Interviewer: The target is a YlxR domain-containing protein from Mollicutes. What chemical problem does its binding site pose for a nanobody?

Designer: Leucines and aromatic rings lie among lysines, acidic groups and exposed backbone. A binder has to cover the greasy parts without stripping water from polar groups that it cannot partner. Every structure and binding outcome here is computed from modeled complexes rather than measured.

Interviewer: The target sequence is: MMKMKKILKKTNTKIYMIKNNLRKDVVSKEMLDKSALIRVVLNKNNEIFIDLTYKADGRGVYVKNDLNSVKIAKQKNLLSRGLKTKVDLSIYDELEKLFNEQN

The starting nanobody is: EVQLVESGGGLVQPGGSLRLSCAASGLTFLIRTLSWVRQAPGKGLEWIGRIYFHGDTFYNPSLQSLVTISRDNSKNTLYLQMNSLRAEDTATYYCARHNNVGGVMDYWGQGTTVTVSS

The predicted pose of the binder on its target:
């Protein structure tokens, strides 16, 4: 069962990007489609949380959906710069946990 | 260990509908893009569509009117709704996890077989 996952890596796929859904990745500074980015929100109550739905109200900052990008954001505290406020380091731990394969 | 297990396959009559499930374990399901792919007997793989972690979907244009992909993140489950099934929809259906948005599908389930026949 597990061995089939490596054999079938490539398929007939087309990747269609919606032009107007670009946001800046806080790490690379590149404009990426929101489908490739995790949103972190500062709401009107000064709460900071991960918004996986993209539906929460508030100021958003975006980091590429990739563990190395999250680690760089943590090292340089880039969410604090993007949200223009002090950010509890626990949010980075929460972001890293999203990449944990153990359950 | 990451596991994807498809279910819901079986025999269905032409014109019928079927919902397939893909249960995921060992997970980063919440942040992963997932796809459905099928393989008809004697044919290559055909990509059906994908669903991003935030719920947006993207479909193979030739199948878009026949299928709906959804996810329930609270149950770690991916769904494929298929309608108006025809004999050519007979295939083994796989769910697969992408290693990033639109990237290589790095984990696959064992598949579930759908047979459309009167």
């Amino acid at each position: 069962m597990m061995k089939m996952k490596k054999i079938l890596k490539k398929t007939n796929t087309k990747i269609y990007m919606i032009k107007n859904n670009l946001r800046k990745d806080v790490v690379s500074k590149e404009m990426l489609d929101k489908s490739a980015l995790i949103r972190v929100v500062l709401n009107k109550n000064n709460e900071i949380f991960i918004d996986l739905t993209y539906k929460a109200d508030g100021r958003g900052v975006y980091v590429k959906n990739d563990l190395n990008s999250v680690k760089i954001a943590k090292q340089k505290n880039l969410l604090s710069r993007g949200l223009k406020t002090k950010v509890d380091l626990s949010i980075y731990d929460e972001l890293e946990k999203l990449f944990n394969e153990q359950n | 260990e990451v596991q994807l297990v498809e279910s819901g396959g079986g025999l269905v009559q032409p014109g019928g509908s079927l919902r397939l499930s893909c249960a995921a374990s060992g997970l980063t399901f919440l942040i992963r893009t997932l796809s459905w792919v099928r393989q008809a007997p004697g044919k290559g793989l055909e990509w059906i569509g994908r669903i991003y972690f935030h719920g947006d979907t993207f479909y193979n244009p030739s199948l878009q009117s026949l299928v709906t992909i959804s996810r329930d993140n609270s149950k770690n489950t991916l769904y494929l709704q298929m309608n108006s099934l025809r004999a050519e929809d007979t295939a083994t259906y796989y769910c697969a996890r992408h290693n990033n948005v639109g990237g290589v599908m790095d984990y696959w389930g064992q598949g579930t077989t759908v047979t459309v026949s009167s």

Numbering runs sequentially along each chain, with no antibody scheme, and the baseline is the best design so far. True or false: Phe53Leu, in the binder's CDR2 loop, is predicted to bind less tightly than the start.

Designer: True, predicted binding is weaker. The phenylalanine rests against target Leu52 and Tyr54, whereas the leucine variant has no reliably modeled pose. Leucine is still hydrophobic, so the ring's size or flat face may matter. The start remains the baseline.

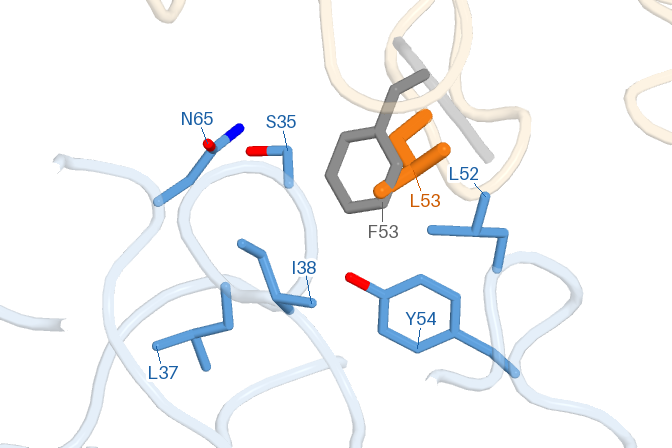
Phe53Leu, with the old side chain gray, the new one orange, and target residues including Leu52 and Tyr54 blue. Dashes in these pictures mark polar contacts in a single prediction; some don't hold up in repeat predictions, and the text doesn't count them.

Interviewer: Claim: Tyr107Gln, in CDR3, and the baseline are expected to bind about equally. True or false?

Designer: True, they come out about equal. The tyrosine leans on target Lys5, while glutamine finds no lasting partner. The pose shifts and binder Thr28 leaves target Leu98, apparently at little cost. Tyr107 stays.

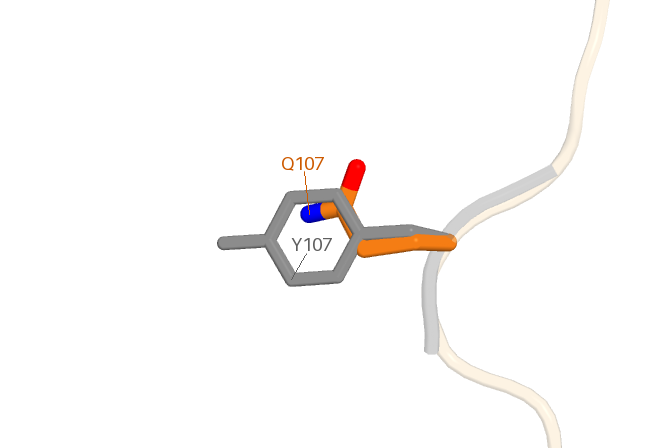
Tyr107Gln, with the old binder laid onto the new pose and no target residue near enough to draw.

Interviewer: Does Phe53His, together with Met105Gln in CDR3, strengthen predicted binding?

Designer: No, it gets weaker, and neither is kept. Phe53 meets target Leu52 and Tyr54, while Met105 only grazes target Lys5 and Leu8. Both replacements are more polar, but the new pose is uncertain and their effects cannot be separated.

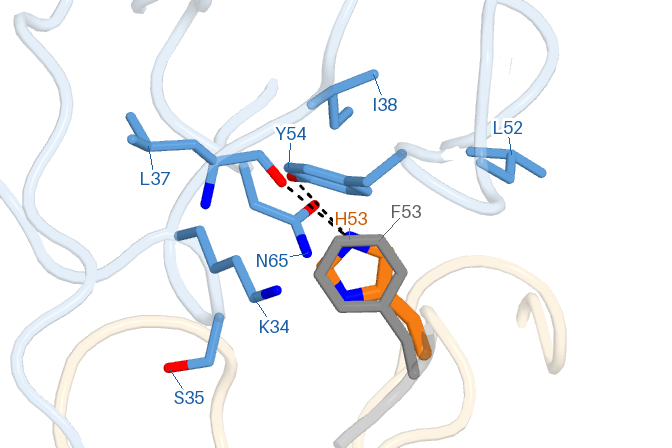
Phe53His near target Lys34, Ser35, Leu52 and Tyr54.

Interviewer: True or false: the Phe53Val variant is modeled to bind less tightly than the baseline.

Designer: True, and Phe53 stays. No dependable pose emerges, so I can only infer that a short, branched side chain fails to span target Leu52 and Tyr54 as the ring does.

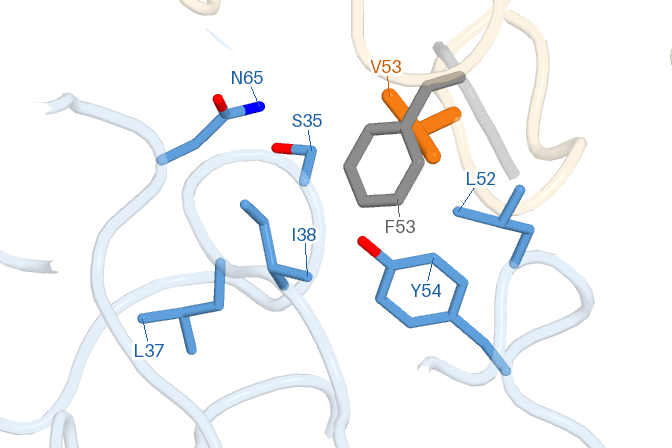
Phe53Val among target Leu37, Ile38, Leu52 and Tyr54.

Interviewer: Claim: Gly103Leu with Val104Thr, both in CDR3, leaves predicted binding about equal. True or false?

Designer: False; predicted binding is far better, and this becomes the baseline. Glycine has no stable contact, but leucine reaches target Ile15, while threonine gives up valine's contact with target Lys9. Binder Phe53 also gains target Ser35, and binder Asn100 hydrogen-bonds to target Asn65. Burying leucine against isoleucine is a plausible benefit, though this variant alone cannot assign the credit.

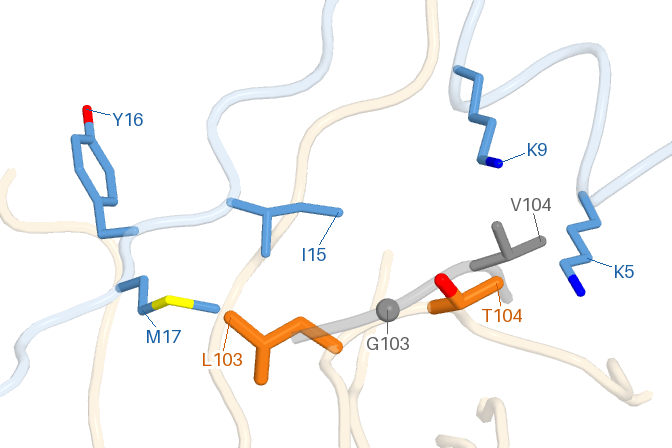
Gly103Leu and Val104Thr with target Lys9, Ile15 and Tyr16.

Interviewer: Does Ile31Gln, in CDR1, strengthen the computed binding?

Designer: No, it becomes far weaker, so Ile31 stays. Isoleucine nestles against target Leu98 and Phe99, and its backbone hydrogen-bonds to target Asn65. The glutamine variant cannot be placed with confidence. An amide is probably a poor match for that greasy patch of helix.

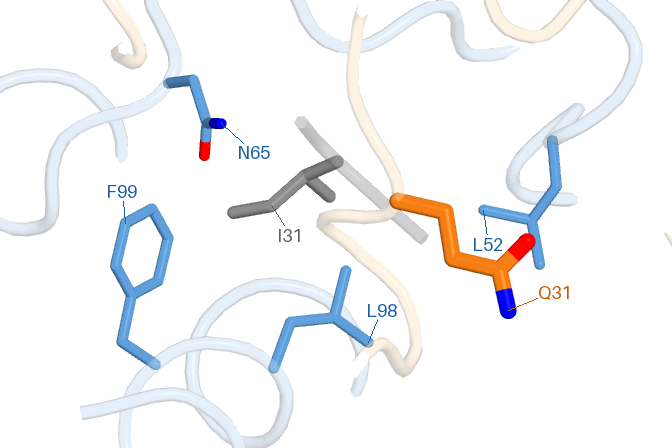
Ile31Gln with target Leu52, Asn65, Leu98 and Phe99.

Interviewer: True or false: Val101Trp, in CDR3, is expected to bind less tightly than the baseline.

Designer: True, and Val101 stays. Valine sits against target Lys64 and Asn65. Tryptophan keeps those and adds target Ala36 and Asp66, so wider contact need not help. The large ring may crowd these mostly polar residues or shield them from water.

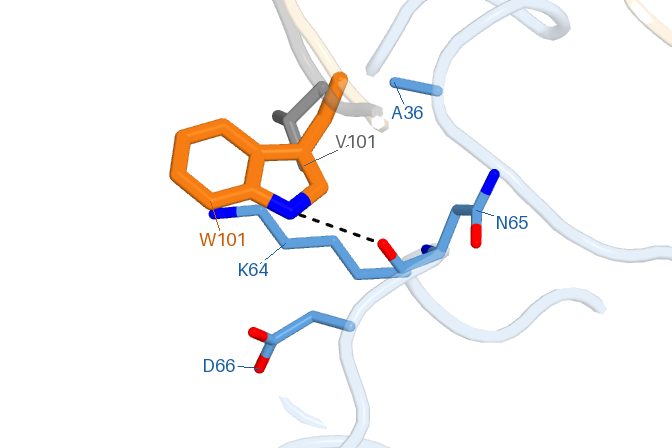
Val101Trp with target Ala36, Lys64, Asn65 and Asp66.

Interviewer: Claim: Arg32His, in CDR1, matches the baseline in predicted binding. True or false?

Designer: False; the variant is predicted to bind worse. Arginine forms a salt bridge with target Glu101, while the shorter, mostly neutral histidine holds no contact. Binder Ile31 picks up target Leu52, seemingly too little to compensate. Arg32 stays.

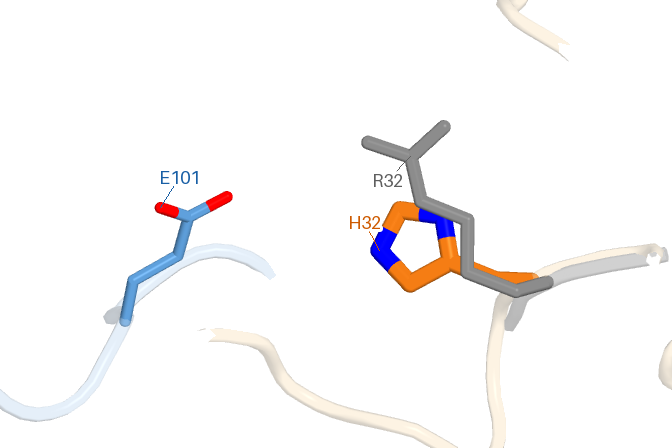
Arg32His beside target Glu101.

Interviewer: Does Phe58Leu, in CDR2, strengthen modeled binding?

Designer: Yes, it does, and it joins the baseline. Phenylalanine lies against target Tyr16, whereas leucine merely brushes target Ile15. The contacts do not explain the gain.

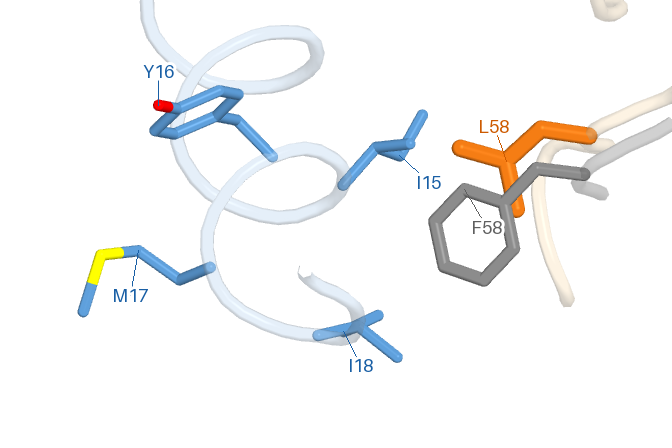
Phe58Leu with target Ile15, Tyr16, Met17 and Ile18.

Interviewer: True or false: Gly102Thr, in CDR3, is predicted to bind less tightly.

Designer: False; it is predicted to bind more tightly and is carried forward. Neither residue keeps hold of the target, but the pose shifts, bringing binder Ile31 and Phe53 against target Leu52. Threonine allows fewer backbone shapes than glycine, so it may act indirectly by shaping the loop.

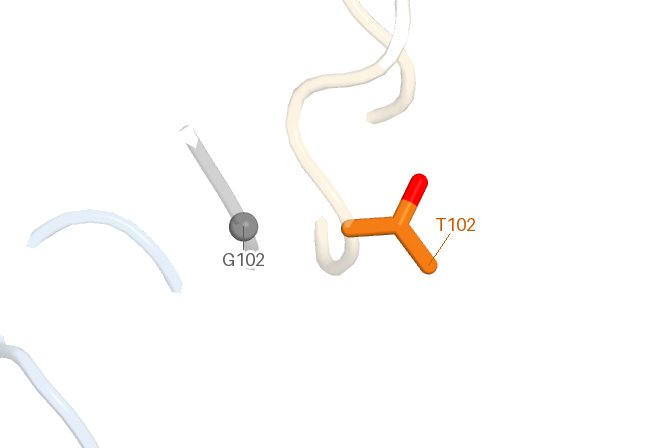
Gly102Thr, with no target residue close enough to draw.

Interviewer: Claim: Thr104Val, which restores the starting residue, leaves expected binding about equal. True or false?

Designer: True, about equal, so Thr104 stays. Neither side chain engages the target consistently here, although binder Ile31 loses target Leu52. Since the reversal makes so little difference, Leu103 probably accounts for the earlier gain from the pair.

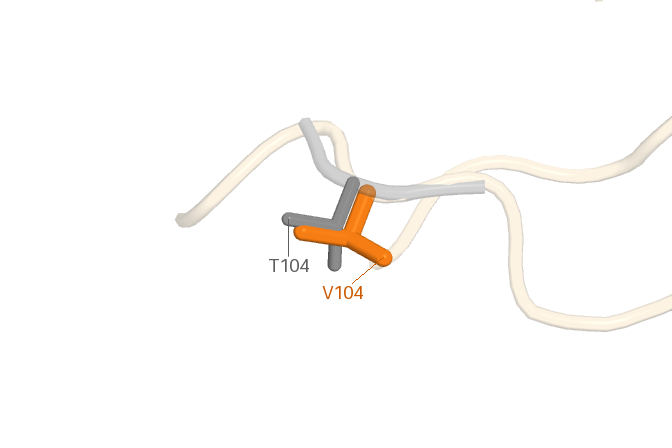
Thr104Val, with no target residue within drawing range.

Interviewer: Do Gly26Arg and Thr28Tyr, together in CDR1, strengthen predicted binding?

Designer: No, it weakens, and both are dropped. Glycine skims target Glu101, and arginine does no more than skim target Glu101 and Asn103. Tyrosine touches target Leu98 and Asn100 but lacks threonine's hydrogen bond to the Leu98 backbone. Binder Ile31 also loses target Leu52. The missing bond may matter, but neither substitution is isolated.

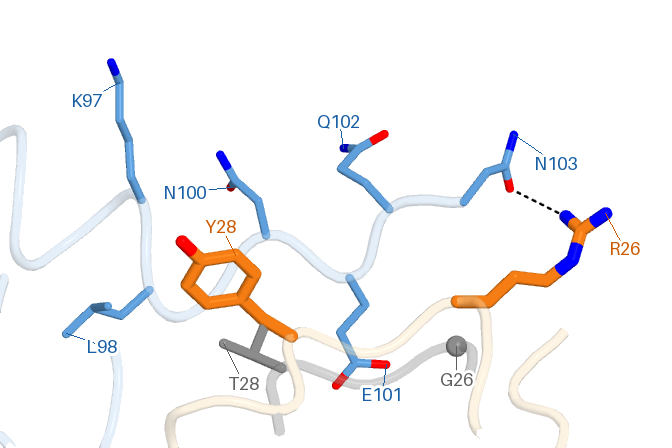
Gly26Arg and Thr28Tyr near target Leu98, Asn100, Glu101 and Asn103.

Interviewer: True or false: His54Tyr, in CDR2, is computed to bind less tightly than the baseline.

Designer: False; computed binding is tighter, making this the baseline. Histidine contacts target Lys34, Thr53 and Tyr54, and tyrosine covers those plus target Ser35. As the pose shifts, binder Phe53 leaves target Leu52 and binder Asp56 loses a salt bridge with target Lys34. The larger ring's fit may outweigh those losses.

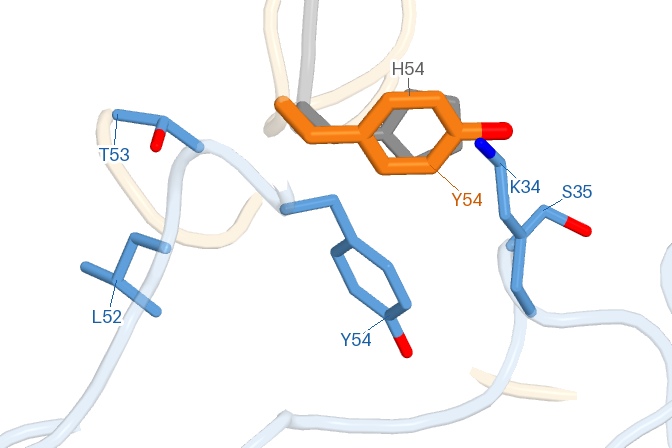
Binder His54Tyr with target Lys34, Ser35, Thr53 and Tyr54.

Interviewer: Claim: Ile31Met, in CDR1, and the baseline are predicted to bind about equally. True or false?

Designer: False; predicted binding is worse, and Ile31 stays. Methionine retains target Leu98 and Phe99 but loses target Leu52 and the backbone hydrogen bond to Asn65. In the shifted pose, binder Thr28 no longer rests on target Leu98, and binder Asn100 loses its bond to the Asn65 backbone. Binder Phe53 and Leu58 do gain target Leu52 and Ile18, respectively. Isoleucine's branched shape seems to matter along with its hydrophobicity.

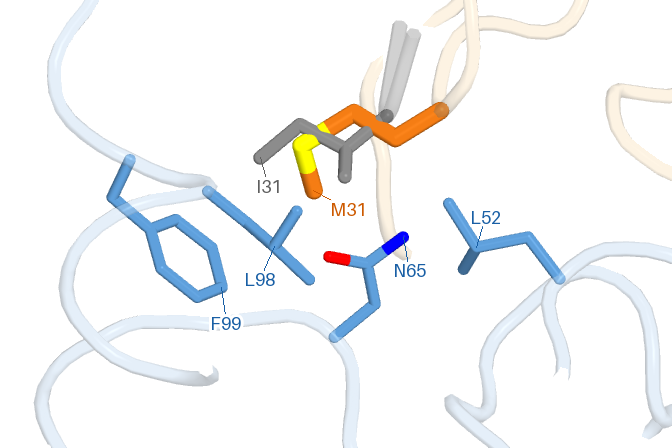
Ile31Met with target Leu52, Asn65, Leu98 and Phe99.

Interviewer: Does Thr28Val with Leu30Tyr, also in CDR1, strengthen expected binding?

Designer: No, it is expected to be far weaker, and neither is kept. The pose moves, and valine, lacking a hydroxyl, trades threonine's hydrogen bond and contact with target Leu98 for contact with target Asn100. Tyrosine keeps leucine's partner, target Leu52, and adds Leu98. The lost bond, the added bulk or both could be responsible.

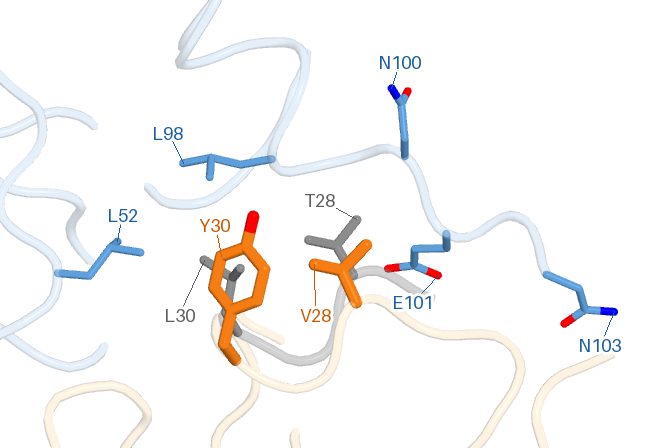
Thr28Val and Leu30Tyr near target Leu52, Leu98 and Asn100.

Interviewer: True or false: Thr28Ser is modeled to bind less tightly than the baseline.

Designer: False; modeled binding is roughly equal, and Thr28 stays. Serine keeps the hydrogen bond to the backbone of target Leu98, adds bonds to that of target Phe99 and Asn100, and settles against Phe99 instead of Leu98. The pose shifts, restoring the salt bridge from binder Asp56 to target Lys34 and parting binder Ile31 from target Leu52. A small side chain with a hydroxyl appears sufficient.

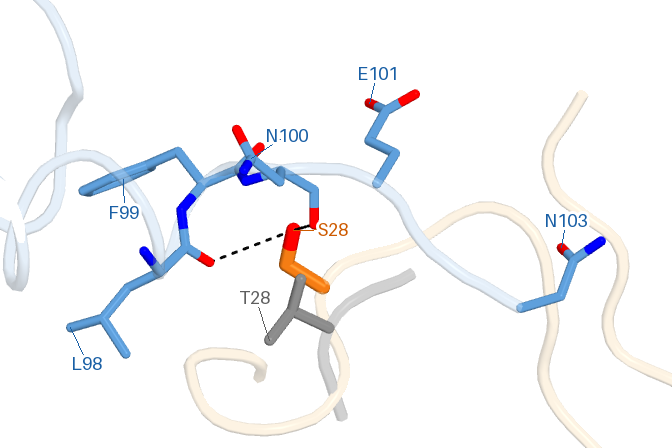
Thr28Ser with target Leu98, Phe99 and Asn100.

Interviewer: Claim: on the present baseline, Phe53Leu leaves predicted binding about equal. True or false?

Designer: False; it is predicted to bind far worse, so Phe53 stays. The ring now lies against target Ser35 and Tyr54. Leucine, in an altered pose, makes only glancing contact with target Leu37, Ile38, Leu52 and Asn65, again suggesting that it cannot fill the ring's place.

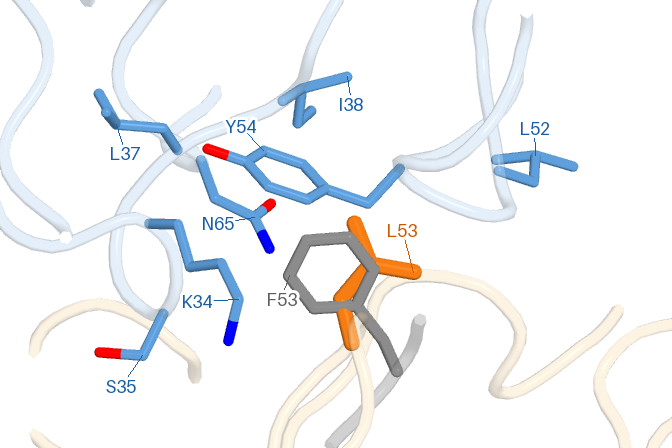
Phe53Leu among target Ser35, Leu37, Ile38, Leu52, Tyr54 and Asn65.

Interviewer: Does Thr104Tyr, in CDR3, strengthen computed binding?

Designer: No, it stays about the same, and Thr104 remains. Neither residue has a persistent target partner, which may explain the tolerance. The pose shifts and the backbones of binder Gly26 and target Asn103 form a hydrogen bond, without evident benefit.

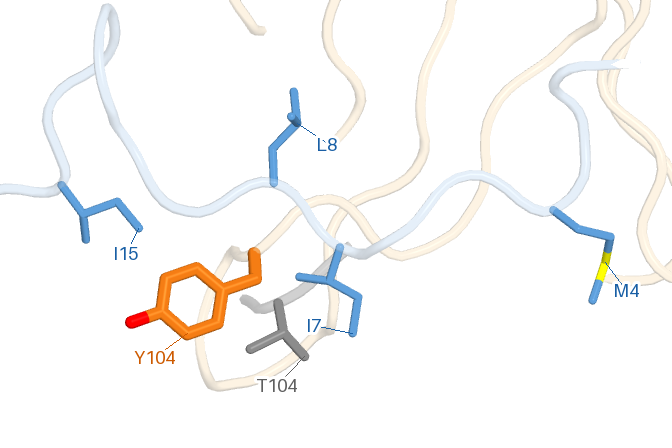
Thr104Tyr with target Met4, Ile7, Leu8 and Ile15.

Interviewer: Which design comes out best overall?

Designer: The one carrying His54Tyr, Phe58Leu, Gly102Thr, Gly103Leu and Val104Thr. It is predicted to bind far better than the start, with a confidently modeled interface. Its sequence is: EVQLVESGGGLVQPGGSLRLSCAASGLTFLIRTLSWVRQAPGKGLEWIGRIYFYGDTLYNPSLQSLVTISRDNSKNTLYLQMNSLRAEDTATYYCARHNNVTLTMDYWGQGTTVTVSS

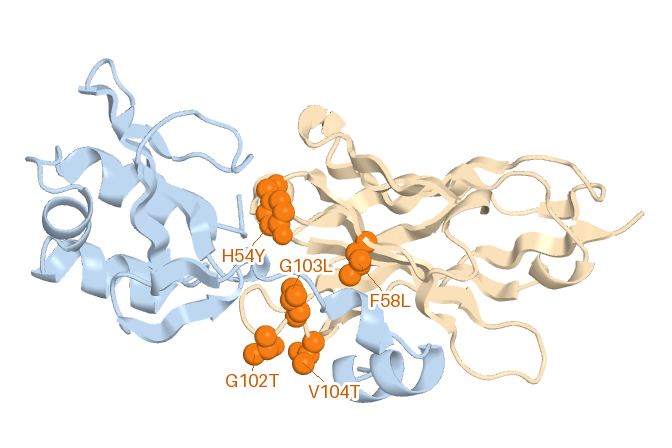
The final complex, with the target pale blue, the binder pale orange and side chains that differ from the start as orange spheres.

Interviewer: So what does this target want from a binder?

Designer: In CDR1, the predictions favor branched, hydrophobic Ile31 against target Leu52, Leu98 and Phe99, and threonine or serine at 28 to hydrogen-bond with the target backbone. Arginine is preferred to histidine at 32, although its salt bridge is not among the final contacts. In CDR2, they favor aromatic Phe53 and Tyr54 around target Ser35 and Tyr54, plus leucine at 58 for unclear reasons. In CDR3, they favor compact Val101 by target Lys64, with binder Asn100 hydrogen-bonding to target Asn65. Thr102 and probably Leu103 also help, perhaps through loop shape, since neither is a main contact in the final complex.

Binder positions 104 and 107 tolerate the replacements tried. The predictions argue against giving up the phenyl ring at 53, putting a polar or flexible side chain at 31, or placing a bulky ring at 101. Removing the hydroxyl at 28 also looks risky, though that evidence comes only from paired substitutions.